# A nanobody against a zinc-finger-containing domain protein

The target was a zinc-finger-containing domain protein, possibly a single domain of a larger chain.

Target sequence: MKLTQYQQSVYSGLQCPYCKSETKVVSEKYIYGRSYKDRSMICCVNFPTCRSYVGTHEEDGSSLGRLANKTLRQFKNRAHEHFDKIWMEDYHTRSETYELLSEYLEIPVDYTHIGFFNEETCKKVIDWSIKTYKDLKN

The binder was a nanobody (VHH) of 114 residues.

Starting sequence: QVQLVESGGGLVQAEGSLRLSCLVSGDTLSFNVWGWYRQAPGKQREFVARIWNNGDTFYADSVRGRFTISKDNSKKTLYLQMGSLQPEDTAVYYCRLDFISDYWGQGTQVTVSS

Predicted starting complex, target first:
């Protein structure tokens, strides 16, 4: 399945999903006021008026996903908190857990990455993960 | 529709230099990112360098300080200036528009002899 051009630009961190504007590569210091690692970040060109940003992969500088404002970053953190327990506690492998999530969300597994998800999808991940973990534990 | 045509490859002595070009034609989007990749015989294709629309760059560790990616928007051309070439840089070099999914050029051969 091919993504739309908008989806490609947003998932690749090239277009801000809030302003629809271009993005730019900056340092952690530009975002946080100090640097913890010597790595690049991607933020909206309207930063800090638009405070959306995302990290990058160290090996090739590509985006970890969609630029996120504070609210979305909080949802992504909660999604990881509940989702990651399923495979970190060995109920399933990491890839099996993503395949199950892919089936639930009806999103192809290649695009089932929490870094790509908006708030609505993150909420579904949280709810699914909590229920799934509870069911597996019993 | 996007087309990418690489050129500038060839045979060069170790410590030499080459400049690769990639002519970009067709409809691109406002938010483009370009990259150079390479594939050595018997190896997987690997990332070399990336340039964003605003001119920001990123390099693989193996080429940082030796290679320079650049672009000329008026000529719709992407460049890779390769310096201090070594035999391990021998590969087919490809340009790519990363934003427009998996479109690749045909590649240009670079051979570095000792």

Numbering is sequential along each chain and follows no antibody scheme. The site on the target combined helical residues such as Q5 and Q8, a strand carrying V25, and loops containing L14, Q15, E22 and the acidic stretch from E58 to D60. The nanobody faced it with all three complementarity-determining regions (CDRs).

A script chose the replacements, and each variant was compared with the parent sequence, meaning the best design up to that point. However plausible, the structures and binding effects were all computed, not measured.

## 1. L29G+R50P+F99G

With L29G+R50P+F99G, predicted binding was far weaker, and the variant was discarded. In the parent sequence, L29 of CDR1 rested against target Q5, R50 of CDR2 hydrogen-bonded to the backbone of target D60, and F99 of CDR3 lay against target L14. The variant could not be placed reliably on the target. Glycine removes packing surface and proline can distort a strand, but the loss could not be assigned to any one replacement.

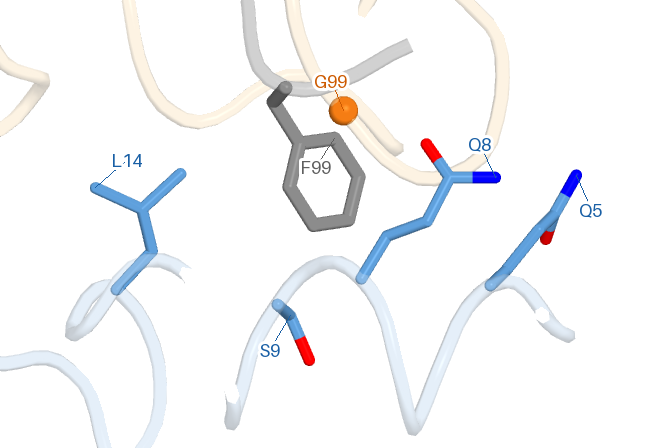
F99G laid onto the parent's pose near target Q5, Q8, S9 and L14, with the old residue in gray, the new in orange and the target's residues in blue. Throughout, dashed lines are the polar contacts of just the one model drawn; the text follows the consensus of the predictions, so the two can differ.

## 2. D56K

D56K was predicted to be severely damaging and was not kept. D56, in CDR2, had packed against target V25 and hydrogen-bonded to its backbone. With lysine, no dependable binding geometry emerged. A longer side chain of opposite charge may have been unable to reproduce that close approach to the target strand.

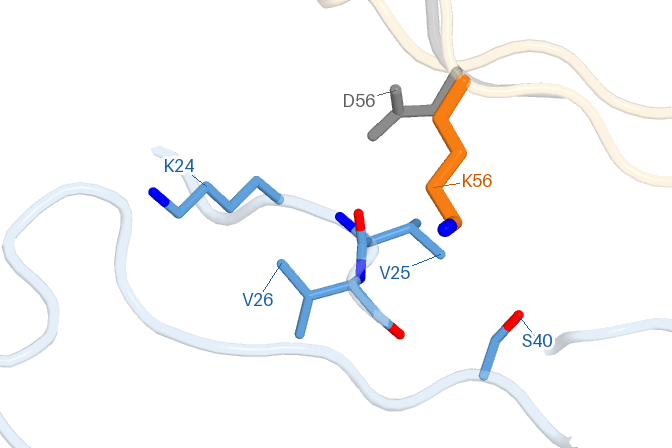
D56K laid onto the parent's pose, with target K24, V25, V26 and S40.

## 3. F31R

Computed binding went down sharply with F31R, so the parent sequence stood. The ring of F31, in CDR1, had lain across target Q15, S21 and E22, whereas the variant had no well-defined position. Arginine might seem a natural partner for E22, but polar residues also offer carbon surfaces for packing, which probably suited a nonpolar side chain better.

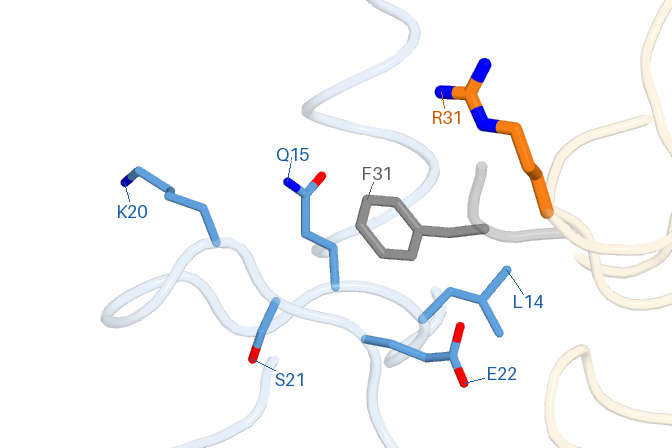
F31R superimposed on the parent's pose, with target L14, Q15, K20, S21 and E22.

## 4. L29P+D56V+D98E

L29P+D56V+D98E came out far behind in the prediction and was set aside. P29 lacked the leucine's steady contact with target Q5. V56 still packed against target V25, but the hydrogen bond to its backbone was gone. Position 98, in CDR3, made no consistent target contact with either acid. Valine's side chain cannot hydrogen-bond, which offered one explanation, although the replacements were not separated.

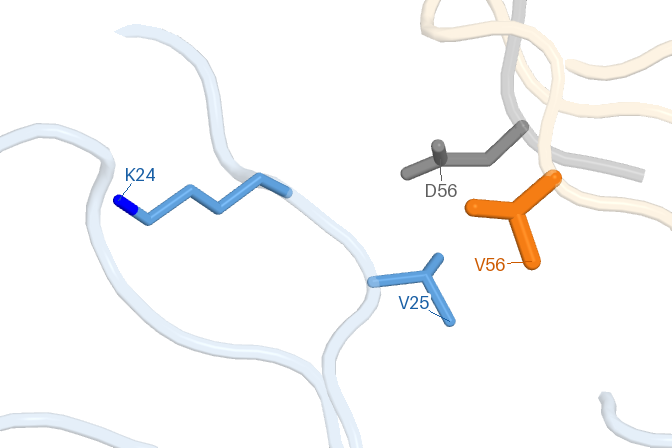
D56V beside target K24 and V25.

## 5. D98G

D98G alone was predicted to weaken binding greatly and was rejected. D98 had no lasting contact with the target, yet the variant could not be positioned with confidence. The contacts did not explain this result; a change in the shape or flexibility of CDR3 was one possibility.

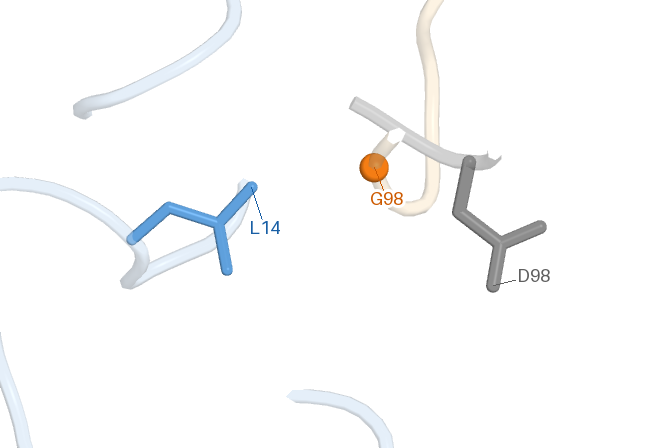
D98G shown with target L14.

## 6. L29N+D56V+S101N

Predicted binding was much weaker for L29N+D56V+S101N, and the starting design remained the parent sequence. The replaced residues had supplied packing against target Q5, the attachment to target V25, and a backbone hydrogen bond from S101 of CDR3 to target Q8. The modelled complex was too uncertain to show new contacts. Losing the polar group at position 56 may again have contributed.

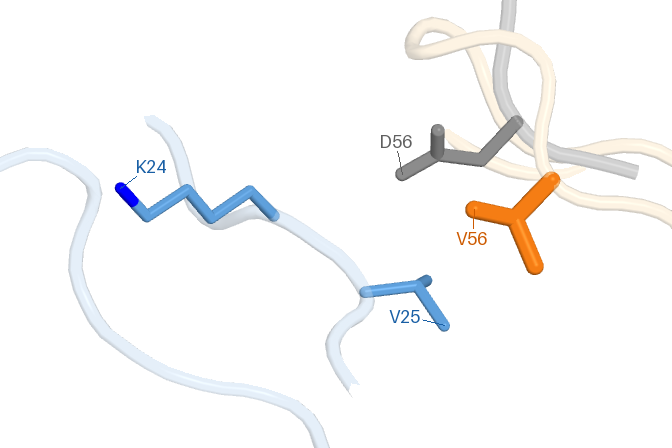
D56V near target K24 and V25.

## 7. R50H

R50H sent computed binding steeply down and was dropped. R50 had reached the backbone of target D60, while the histidine variant yielded no trustworthy arrangement. Being shorter and mostly neutral, histidine probably offered neither the reach nor the charge suited to this acidic loop.

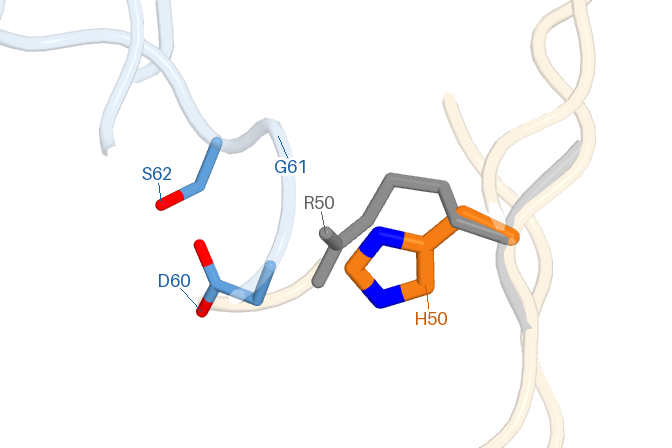
R50H laid onto the parent's pose, with target D60, G61 and S62.

## 8. F31L+D98G+S101N

F31L+D98G+S101N was predicted to strengthen binding and became the parent sequence. L31 retained packing against target Q15 and E22 and exchanged S21 for L14, a hydrophobic partner well matched to leucine. N101 gave up the backbone hydrogen bond to target Q8, packed against that residue instead, and hydrogen-bonded to target Y111. G98 made no steady target contact. Elsewhere, binder R50 gained a salt bridge with target D60, while binder L29 and W52 added packing against target Q8 and G61, respectively.

D98G had fared badly alone, as had S101N with other partners. Their effects may therefore have depended on context, and the gain could be credited only to the combination.

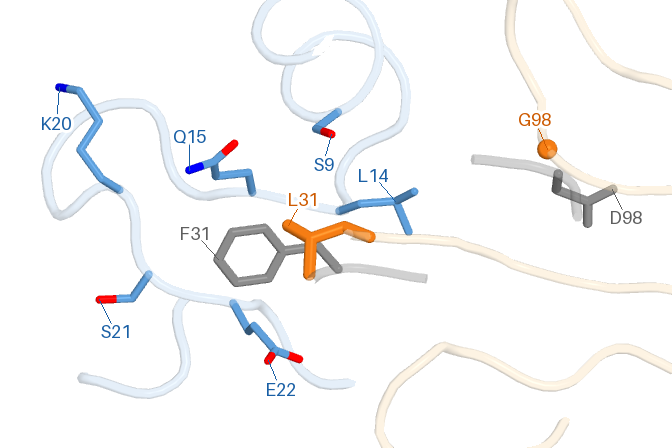
F31L and D98G with target S9, L14, Q15, K20, S21 and E22.

## 9. L29P

L29P came out ahead in the prediction and was carried forward. Leucine had packed against target Q5 and Q8, whereas proline only grazed them, so direct contact did not account for the gain. Proline restricts the backbone and may have steadied CDR1. The same replacement had appeared in variant 4, but with other partners and a different parent sequence.

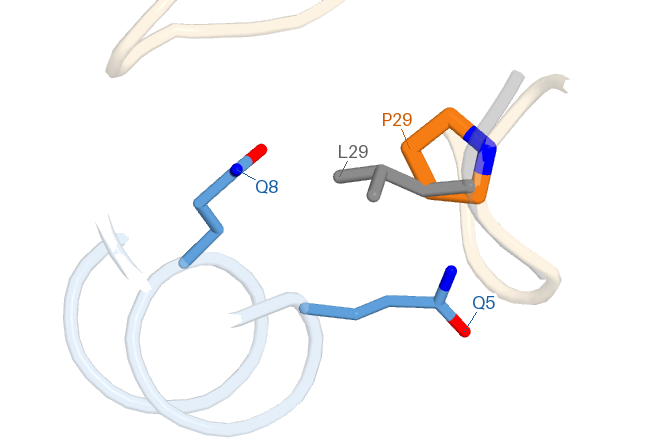
L29P beside target Q5 and Q8.

## 10. F99D

Computed binding went up with F99D, which joined the parent sequence. By this stage F99 lay against target S12 and S62, and aspartate merely brushed them. Meanwhile, binder R50 gained packing against S62. A small polar residue may have suited these serines better than an aromatic ring, or left more room for the arginine.

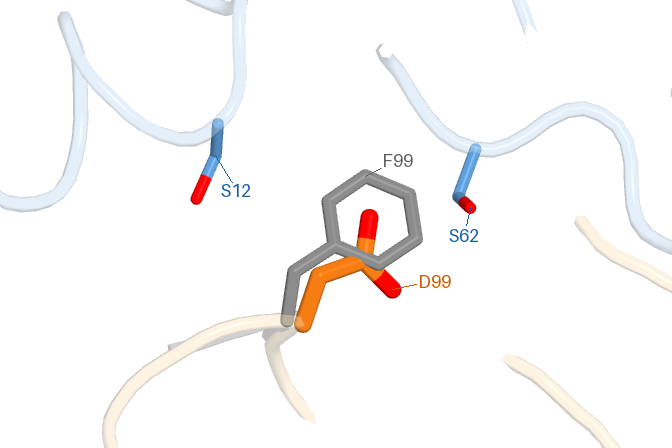
F99D with target S12 and S62.

## 11. R50Q

R50Q was predicted to be highly damaging, and arginine was retained. R50 now formed both a backbone hydrogen bond and a salt bridge with target D60, and lay along G61 and S62. No reliable complex was obtained with glutamine. Its amide can hydrogen-bond but is neutral and reaches less far, suggesting that charge, length or both mattered.

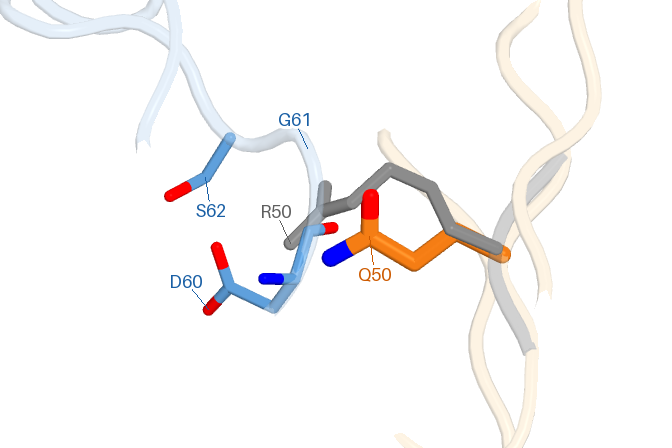
R50Q superimposed on the parent's pose, with target D60, G61 and S62.

## 12. S30T+R50L+N101R

S30T+R50L+N101R fell far behind in the prediction and was discarded. S30, in CDR1, had only skimmed target Q5, but R50 had engaged target D60, and N101 had packed against target K2 and Q8 while hydrogen-bonding to Y111. The variant's placement was uncertain. Given the other results at position 50, losing arginine was a likely cause, though a bulky R101 near the positive target K2 could also have contributed.

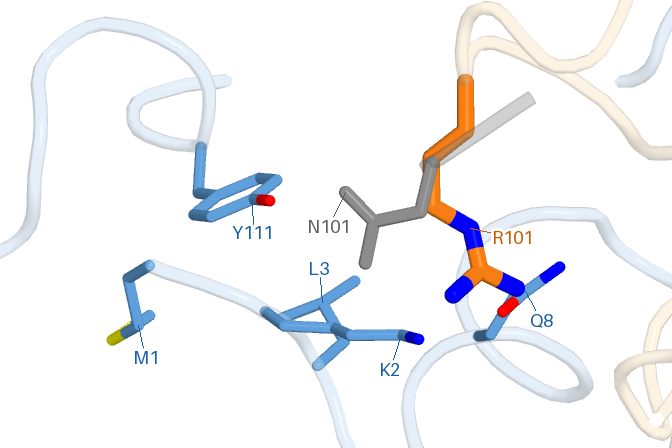
N101R laid onto the parent's pose, with target M1, K2, L3, Q8 and Y111.

## 13. S30P

S30P was predicted to be tolerated, with binding about the same, and the parent sequence was kept. Serine and proline each made only glancing contact with target Q5, consistent with a peripheral position that contributed little.

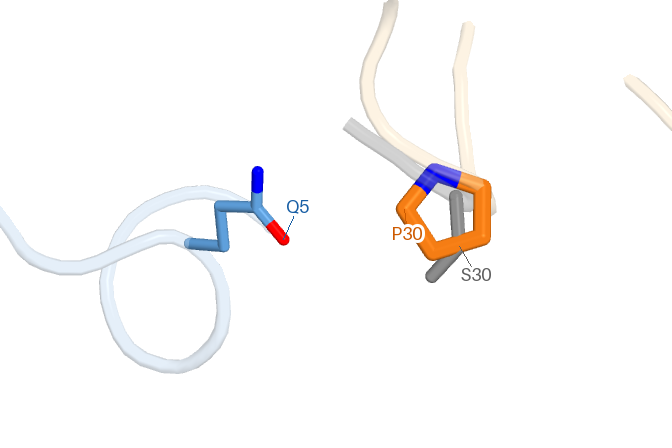
S30P beside target Q5.

## 14. N53D

Predicted binding was essentially unchanged by N53D, which was not adopted. N53, in CDR2, had lightly touched target E22, and aspartate made no persistent contact. There was apparently little to lose, and the new charge may have stayed clear of the glutamate.

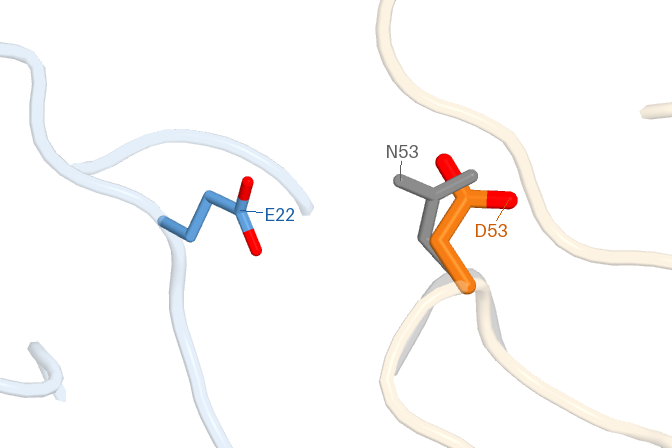
N53D shown with target E22.

## 15. T28S+N53Y+D56V

T28S+N53Y+D56V was predicted to weaken binding severely and was rejected. T28, in CDR1, had no regular target contact and N53 only a marginal one, whereas D56 had held target V25. The variant gave no credible binding geometry. Loss of the aspartate's hydrogen bond was again a plausible cause, but crowding by tyrosine could not be excluded.

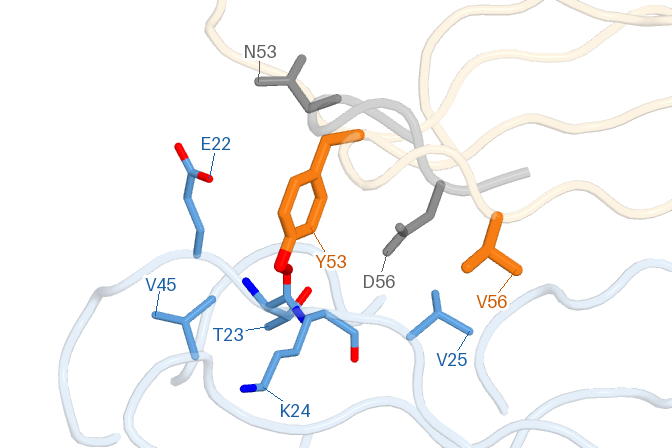
D56V and N53Y with target E22, T23, K24, V25 and V45.

## The resulting design

The best design was variant 10, carrying L29P+F31L+D98G+F99D+S101N relative to the start. Its predicted binding was far stronger than that of the starting design, and its interface was modelled with confidence.

Final sequence: QVQLVESGGGLVQAEGSLRLSCLVSGDTPSLNVWGWYRQAPGKQREFVARIWNNGDTFYADSVRGRFTISKDNSKKTLYLQMGSLQPEDTAVYYCRLGDINDYWGQGTQVTVSS

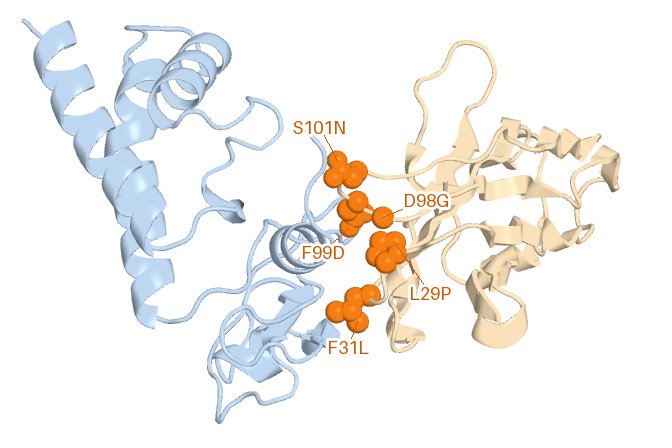
The whole final complex, with the target in pale blue, the binder in pale orange and the side chains that differ from the start as orange spheres.

## What the target wanted from a binder

The predictions favored an interface anchored by CDR2. Arginine at position 50 supplied a long, positive partner for target D60, and aspartate at 56 hydrogen-bonded to the backbone of target V25. Around them, aromatic W52, F58 and framework F47 covered target V25, D60 and G61 between them, although none was varied.

In CDR1, the favored design had a nonpolar leucine at 31 against target L14, Q15 and E22, and proline at 29, which rested against target Q5 in the final model. In CDR3, it had a small polar aspartate at 99, the unvaried hydrophobic I100 against target Y11 and F116, and asparagine at 101 hydrogen-bonding to target Y111. L31, G98 and N101 were supported only as a set.

The predictions argued against shorter, neutral residues at 50, arginine at 31, and lysine or probably valine at 56. They also argued against introducing glycine at 98 on its own, even though that position made no steady contact with the target.